# Designing a minibinder for a DUF6894 protein

The target is a DUF6894 domain-containing protein from Brevundimonas.

Target sequence: MTRFHFHAADGTPFRDRHGEELPDLDAARTVALDILTEMLPSRAVEFWDQKSFSVSVKDETGRLVAVLMTMAVVDPEPLADVPPES

Starting binder sequence: SEKETEKNIEKFFKDVKKAARKGTLTEKKVKELAKKYQGDNGGLFDAIAGAIIDAVDLADEYTLDEMEAILDAIEEQGKKLLKILMAMRKANN

In silico complex, binder last:
């Protein structure tokens, strides 16, 4: 068992000060994915505004052991018909 | 063009890394640099800048070497997003 800290950011930082005791790095990678899948839908407005969401995994020795990044690109239609704002 | 935009991405990251080494990389600086290089590709540079800002917001958790590795990864992903964007634009013509 070792302690990992799971920090996230989407234009606002979310710091994991307490951390979580886990058996290995494979378990830590699973937790990082769980954070992504739980936070990203609940923060969809922030995601589409920032087009980015990141999770960083640090071990108890302070080493950065994984980074998960989600990015989106959108092709705006700059000369398409633009309806007036209602 | 795609090749011109790729060069602008490289120049953008050169400036971002320079600011990171000086300790002057902030959200404001990232947005300023993105506007300098984005041209007609604001949506692409918004995504790249957002990923950099995520890293800047957690900069106290990273060494400089780790920050530069994160920035390198974002640059490589930004180039992949450029290829996707160009394919989307071709399909929409």
């Amino acid at each position: 068992m070792t302690r990992f800290h799971f920090h996230a950011a989407d234009g606002t930082p979310f710091r994991d000060r307490h951390g979580e005791e886990l058996p290995d790095l494979d378990a830590a990678r699973t937790v990082a994915l769980d954070i992504l899948t739980e936070m990203l839908p609940s923060r969809a407005v922030e995601f589409w505004d920032q087009k980015s969401f990141s999770v960083s995994v640090k071990d108890e020795t302070g080493r950065l052991v994984a980074v998960l990044m989600t990015m989106a690109v959108v092709d705006p239609e700059p000369l398409a018909d633009v309806p007036p704002e209602s | 063009s795609e090749k011109e935009t790729e060069k602008n991405i490289e120049k953008f990251f050169k400036d971002v890394k320079k600011a990171a080494r000086k300790g002057t990389l902030t959200e404001k600086k990232v947005k300023e640099l993105a506007k300098k290089y984005q041209g007609d590709n604001g949506g692409l540079f918004d995504a790249i800048a957002g990923a950099i800002i995520d890293a800047v917001d957690l900069a106290d958790e990273y060494t400089l070497d780790e920050m530069e590795a994160i920035l390198d990864a974002i640059e490589e992903q930004g180039k992949k997003l450029l290829k996707i964007l160009m394919a989307m634009r071709k399909a929409n013509n």

The structures and all effects on binding described here come from computation, not experiment.

## Round 1

Is glycine in place of the binder's Leu85 predicted to raise, lower or preserve binding?

It roughly preserves it. In helix 4, Leu85 rests against the target's Val73 and Asp75, whereas glycine makes no lasting contact. The salt bridge from binder Glu61 to target Lys58 also disappears. These contacts seem dispensable here. The starting design remains the parent sequence, the best design so far and the basis for the next round.

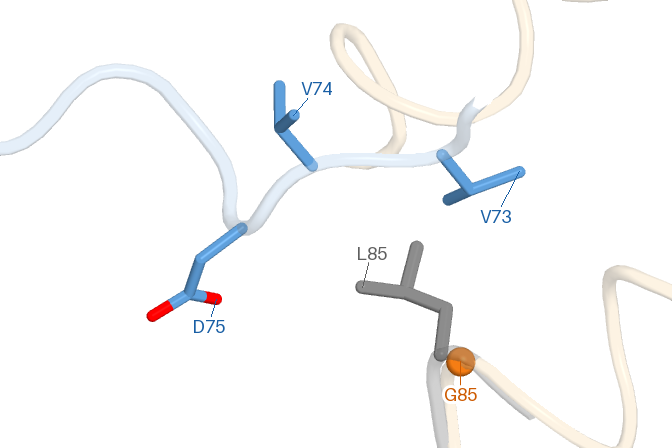
Glycine (orange) in place of the binder's Leu85 (gray), with the target's Val73, Val74 and Asp75 (blue). The close-ups each come from a single predicted structure, whose polar contacts are dashed; the discussion ignores those that don't recur across predictions.

## Round 2

How does predicted binding shift, if at all, with aspartate in place of the binder's Gly50?

It shifts downward. Gly50, in helix 3, hydrogen-bonds through its backbone to the target's Gln50. The aspartate variant cannot be placed reliably on the target, so its contacts are unknown. A negative charge may be unwelcome near the target's Asp49. Glycine stays.

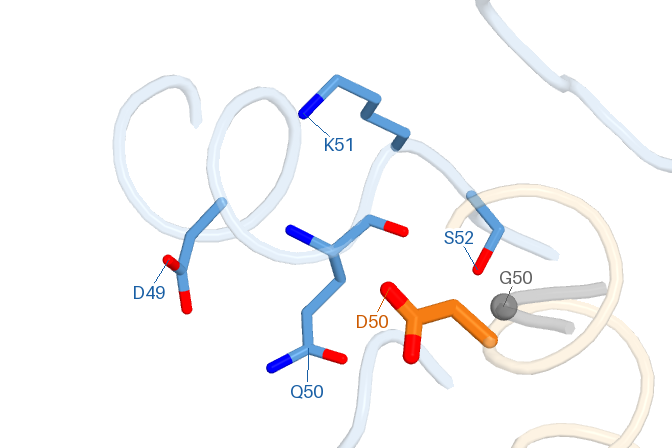
Aspartate in place of Gly50, with the target's Asp49, Gln50, Lys51 and Ser52.

## Round 3

Does proline in place of the binder's Ala47 make a better binder in the model?

Yes, it does. Ala47, in helix 3, only grazes the target, while proline settles against the target's Lys51, Met71 and Ala72. Next door, binder Asp46 gains a salt bridge to target Lys51. The ring probably supplies nonpolar surface that alanine lacks, and its rigidity may help position its neighbor. Pro47 joins the parent sequence.

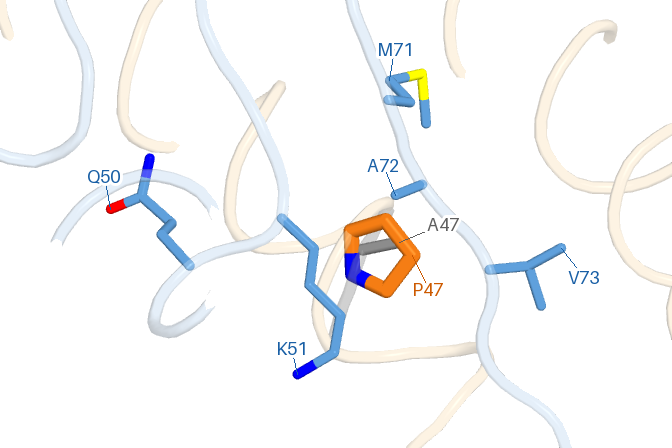
Proline in place of Ala47, with the target's Gln50, Lys51, Met71, Ala72 and Val73.

## Round 4

In the model, does asparagine in place of the binder's Asp54 tighten or loosen the complex?

It tightens the complex. From helix 3, Asp54 hydrogen-bonds to the target's Gln50, Ser52 and Ser54 and to the backbone of Gly11. Asparagine keeps the bonds to Gln50 and Gly11, engages the target backbone at Ala9 and Ser52, and lies against Ala9 and Asp10.

The side chains are similar in size, but the neutral amide can donate hydrogen bonds as well as accept them. That likely suits a site lined with backbone groups and close to an acidic residue. Asn54 is carried forward.

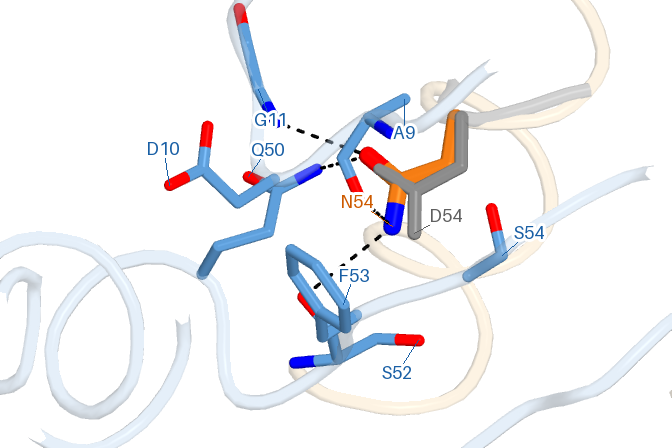
Asparagine in place of Asp54, with target residues including Ala9, Asp10, Gly11, Gln50 and Ser52.

## Round 5

Would aspartate in place of the binder's Tyr62 be expected to raise, lower or preserve binding?

It lowers it. Tyr62, in the loop after helix 3, hydrogen-bonds to the target's Ser56 and covers both Ser56 and Leu64. Aspartate trades this for a salt bridge to target Lys58. Some contacts form elsewhere, but binder Glu61 loses its packing against target His7 and its backbone bond to Lys58. An ion pair appears to be a poor substitute for the ring and its hydroxyl. Tyr62 is retained.

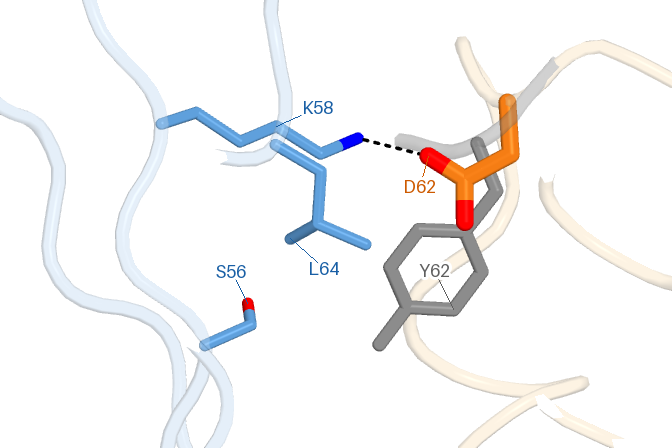
Aspartate in place of Tyr62, with the target's Ser56, Lys58 and Leu64.

## Round 6

What happens to predicted binding with glycine in place of the binder's Asp46 and isoleucine in place of its Glu61?

It shifts upward. Both positions are in helix 3. Gly46 gives up the salt bridge to target Lys51 and just brushes target Gln50. Ile61 loses glutamate's hydrogen bond to target His7 and salt bridge to target Lys58, yet still sits against both and keeps the backbone bond to Lys58.

Elsewhere, binder Gly43 forms a backbone hydrogen bond with target Val74, and binder Ile48 meets target Met71. Nonpolar contact may suit position 61, but this round cannot separate the two replacements. Both enter the parent sequence.

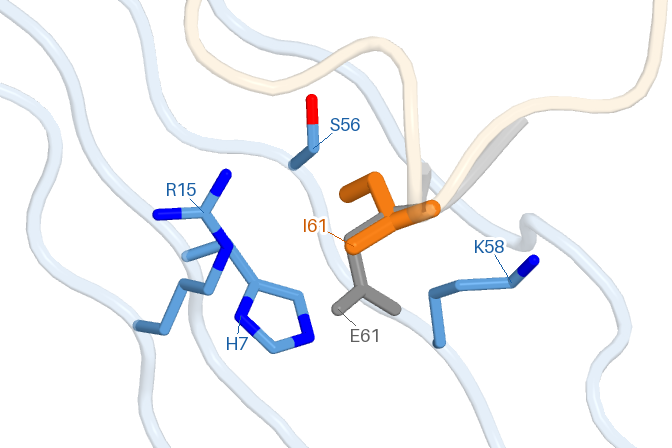
Isoleucine in place of Glu61, with the target's His7, Arg15, Ser56 and Lys58.

## Round 7

Is the binder predicted to be better with glutamate in place of its Asn54 and tryptophan in place of its Leu81?

No, it is much worse, and the model finds no trustworthy arrangement of the complex. Glutamate adds length and charge where Asn54 bonds to the target backbone. Tryptophan adds bulk in helix 4, where Leu81 fits against the target's Met71 and Val73. Either or both could be responsible, and neither is kept.

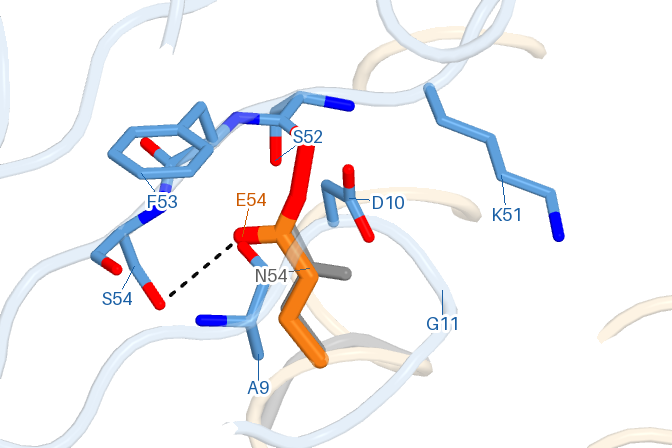
Glutamate in place of Asn54, with target residues including Ala9, Asp10, Gly11 and Ser52.

## Round 8

On the current parent sequence, does glycine in place of the binder's Leu85 tighten or loosen the modelled complex?

It tightens the complex. Leu85 now only skims the target's Val73 and Val74, and glycine is similarly remote from Val73 and Pro76. Binder Leu58 gains contact with target Arg15, while the contacts that binder Gly43 and Ile48 gained in round 6 vanish.

These changes do not clearly explain the gain. The same replacement made little difference in round 1, so its effect seems to depend on the rest of the binder. Gly85 is adopted.

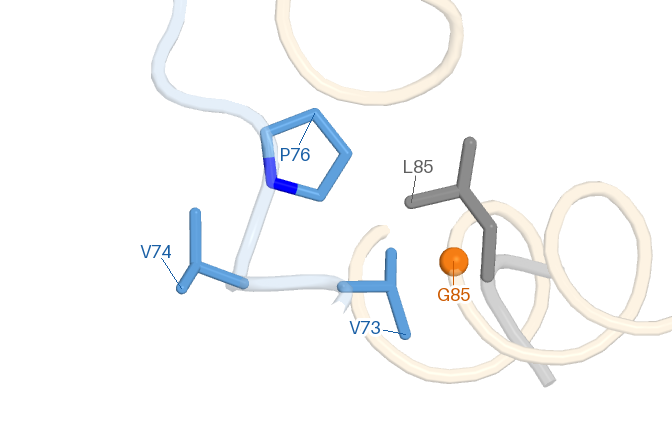
Glycine in place of Leu85, with the target's Val73, Val74 and Pro76.

## Round 9

Does tyrosine in place of the binder's Ile61 raise, lower or preserve predicted binding?

It lowers it. Tyrosine keeps isoleucine's contacts with the target's His7 and Lys58 and also reaches Arg15. However, that arginine loses its contact with binder Leu58 and its salt bridge with binder Asp60. The large ring may displace Arg15 from better partners. Ile61 stays.

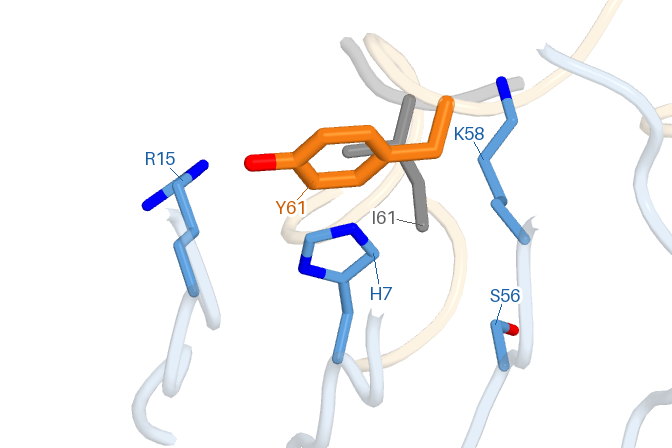
Tyrosine in place of Ile61, with the target's His7, Arg15, Ser56 and Lys58.

## Round 10

Which way, if any, does computed binding move with leucine in place of the binder's Ile74?

It moves downward. Ile74, in helix 4, leans on the target's Met69, and leucine touches both Met69 and Met71. Binder Glu66 gains a salt bridge to target Lys58, but binder Ile84 parts from target Val73. Since the two side chains differ mainly in branching, shape probably matters here, perhaps for how the helix sits. The parent sequence keeps isoleucine.

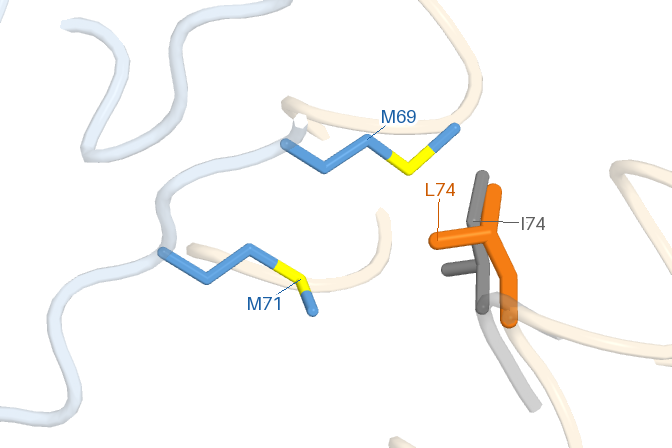
Leucine in place of Ile74, with the target's Met69 and Met71.

## Round 11

Does isoleucine in place of the binder's Phe13 give a better predicted binder?

No, it is about the same. Neither side chain, in helix 1, holds a contact with the target, although binder Met88 newly touches target Val73. A swap between hydrophobic residues away from the interface seems to be tolerated. The parent sequence is unchanged.

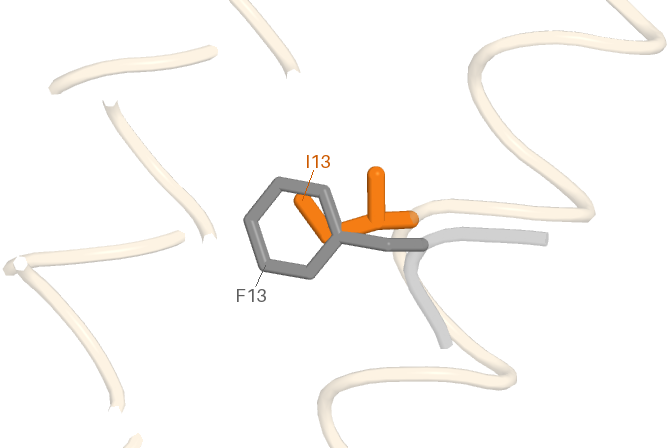
Isoleucine in place of Phe13, with no target residue near enough to show.

## Round 12

Is the modelled complex tighter or looser with valine in place of the binder's Ile53 and lysine in place of its Met88?

It is looser. In helix 3, valine and isoleucine alike make only glancing contact with target Gln50. In helix 4, Met88 lies against the target's Val74 and Asp75, whereas lysine finds no stable partner. Binder Ile84 also leaves target Val73, and binder Asn92 loses its hydrogen bond to Asp75.

A new bond from binder Glu66 to the backbone of target Leu64 does not compensate. The end of helix 4 seems to lose its hold, though neither replacement can be blamed alone. Both are dropped.

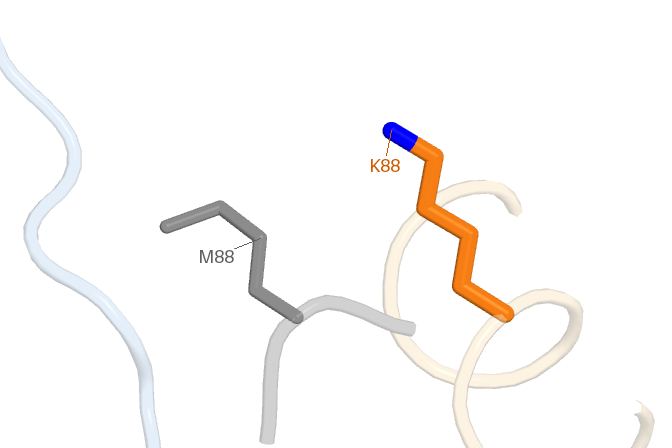
Lysine in place of Met88, with the old binder overlaid on the new pose and no target residue near enough to show.

## Round 13

Are threonine in place of the binder's Gly50 and tyrosine in place of its Glu66 predicted to raise, lower or preserve binding?

They lower it sharply, leaving no dependable model of the complex. Threonine branches close to the backbone and might crowd the bond from Gly50 to target Gln50. Tyrosine might be too bulky in helix 4, where Glu66 meets target Leu64. Their effects cannot be separated, and the parent sequence stands.

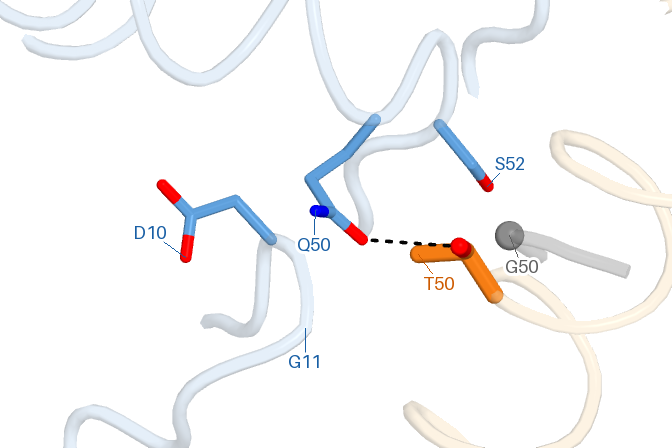
Threonine in place of Gly50, with the target's Asp10, Gly11, Gln50 and Ser52.

## Round 14

How does predicted binding respond to phenylalanine in place of the binder's Ile74?

It falls steeply. Phenylalanine still touches target Met69, and binder Glu66 gains a salt bridge to target Lys58. But binder Ile84 loses target Val73, as it does with leucine, and binder Leu58 loses target Arg15. A larger side chain may unsettle the fit across both contacting helices. Ile74 remains.

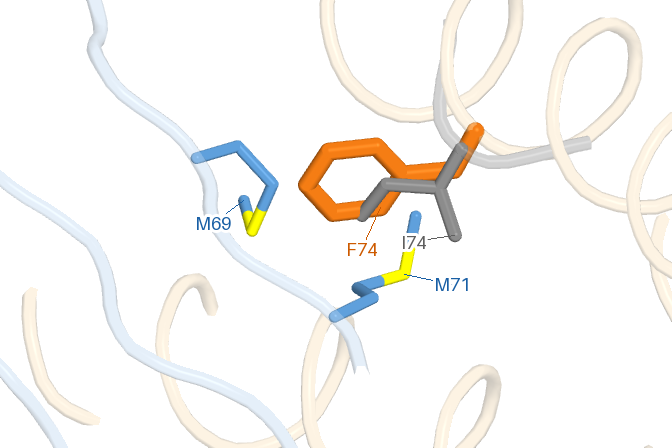
Phenylalanine in place of Ile74, with the target's Met69 and Met71.

## Round 15

Does asparagine in place of the binder's Gly50 improve the binder in the model?

No, it makes little difference. Asparagine rests against target Gln50 and hydrogen-bonds to its backbone, while binder Asn54 loses its own bond to Gln50. Binder Pro47 slips off target Ala72, and binder Met88 exchanges target Asp75 for Val73.

There is evidently room for a side chain here, which suggests that charge, more than size, is aspartate's problem in round 2. The parent sequence keeps glycine.

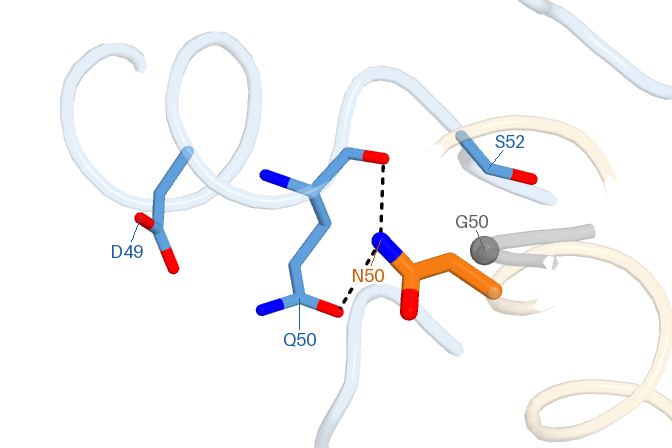
Asparagine in place of Gly50, with the target's Asp49, Gln50 and Ser52.

## Round 16

Does leucine in place of the binder's Ile48 tighten or loosen the computed complex?

It loosens it greatly. Either side chain, in helix 3, only brushes target Met71. Binder Gly43 regains its backbone bond with target Val74, while binder Leu58 and Ile84 lose the target's Arg15 and Val73, respectively. Direct contacts do not explain so large a drop, and altered packing within the binder is one possibility. Ile48 is kept.

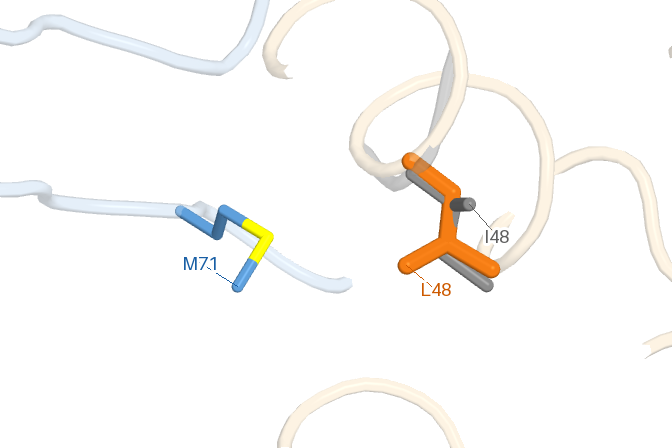
Leucine in place of Ile48, with the target's Met71.

## Round 17

Is arginine in place of the binder's Asn54 expected to raise, lower or preserve binding?

It lowers it by a wide margin. Arginine lies against the target's Ala9, Asp10 and Ser52 but makes none of asparagine's hydrogen bonds. Binder Gly50 also loses its bond to target Gln50. Even with an acidic neighbor on the target, arginine seems too long for a site that suits a short amide. Asn54 stays.

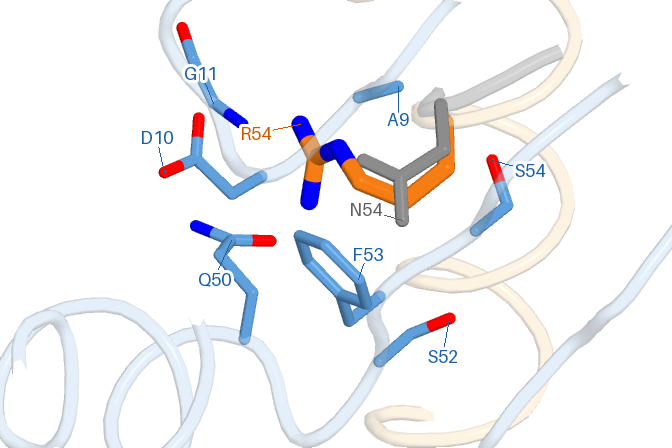
Arginine in place of Asn54, with target residues including Ala9, Asp10, Gly11, Gln50 and Ser52.

## Round 18

How does predicted binding shift, if at all, with aspartate in place of the binder's Gly46?

It shifts upward. Glycine merely grazes target Gln50, whereas aspartate lies against target Lys51 and restores the salt bridge. Binder Ala51 gains a backbone hydrogen bond to target Ser52, binder Met88 exchanges target Asp75 for Val73, and binder Leu58 loses target Arg15.

Pairing opposite charges is the likely benefit. This reversal also suggests that Ile61 drives the gain in round 6, although the binder has since acquired Gly85. Asp46 returns to the parent sequence.

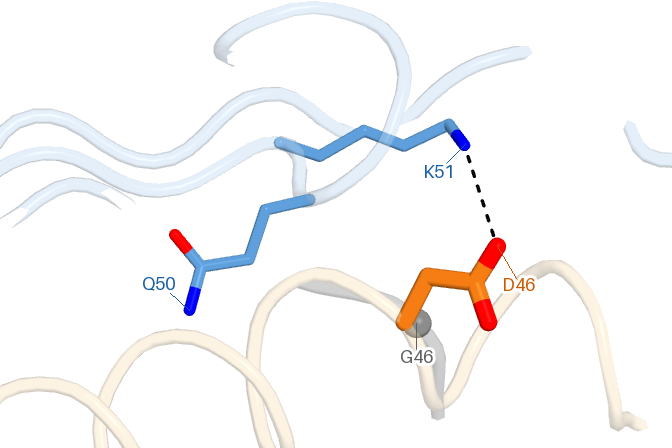
Aspartate in place of Gly46, with the target's Gln50 and Lys51.

## The resulting design

The best design overall comes from round 18 and differs from the start by Pro47, Asn54, Ile61 and Gly85. It is predicted to bind far better than the starting design, and its interface is modelled with confidence.

Final binder sequence: SEKETEKNIEKFFKDVKKAARKGTLTEKKVKELAKKYQGDNGGLFDPIAGAIINAVDLADIYTLDEMEAILDAIEEQGKKLLKIGMAMRKANN

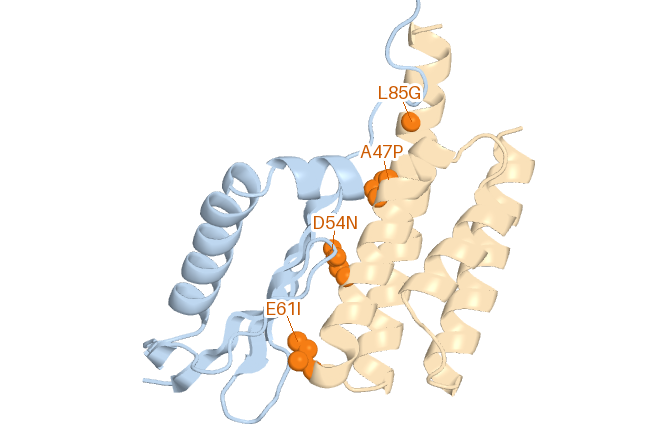
The whole final complex, with the target in pale blue, the binder in pale orange and the side chains that differ from the start as orange spheres.

## What this target wants from a binder

Along binder helix 3, the predictions favor a short, neutral amide at position 54, bonding to the target backbone at Ala9, Gly11 and Ser52. They favor proline at 47 against the target's Lys51 and Ala72, and compact, nonpolar isoleucine at 61 against its His7 and Lys58. Acidic side chains at binder positions 46 and 60 pair with the target's Lys51 and Arg15, and position 50 accepts glycine or asparagine. In the following loop, binder Tyr62 offers a ring and hydroxyl to the target's Ser56 and Leu64.

Helix 4 supplies mainly hydrophobic contact, with binder Ile74, Leu81, Ile84 and Met88 covering the target's Met69, Met71, Val73 and Val74. Position 85 needs no side chain.

The predictions argue against charge at binder position 54, aspartate at 50 or 62, tyrosine at 61 and phenylalanine at 74. Even leucine is disfavored in place of Ile48 or Ile74. They reward side chains that fit their own site while leaving neighboring contacts intact.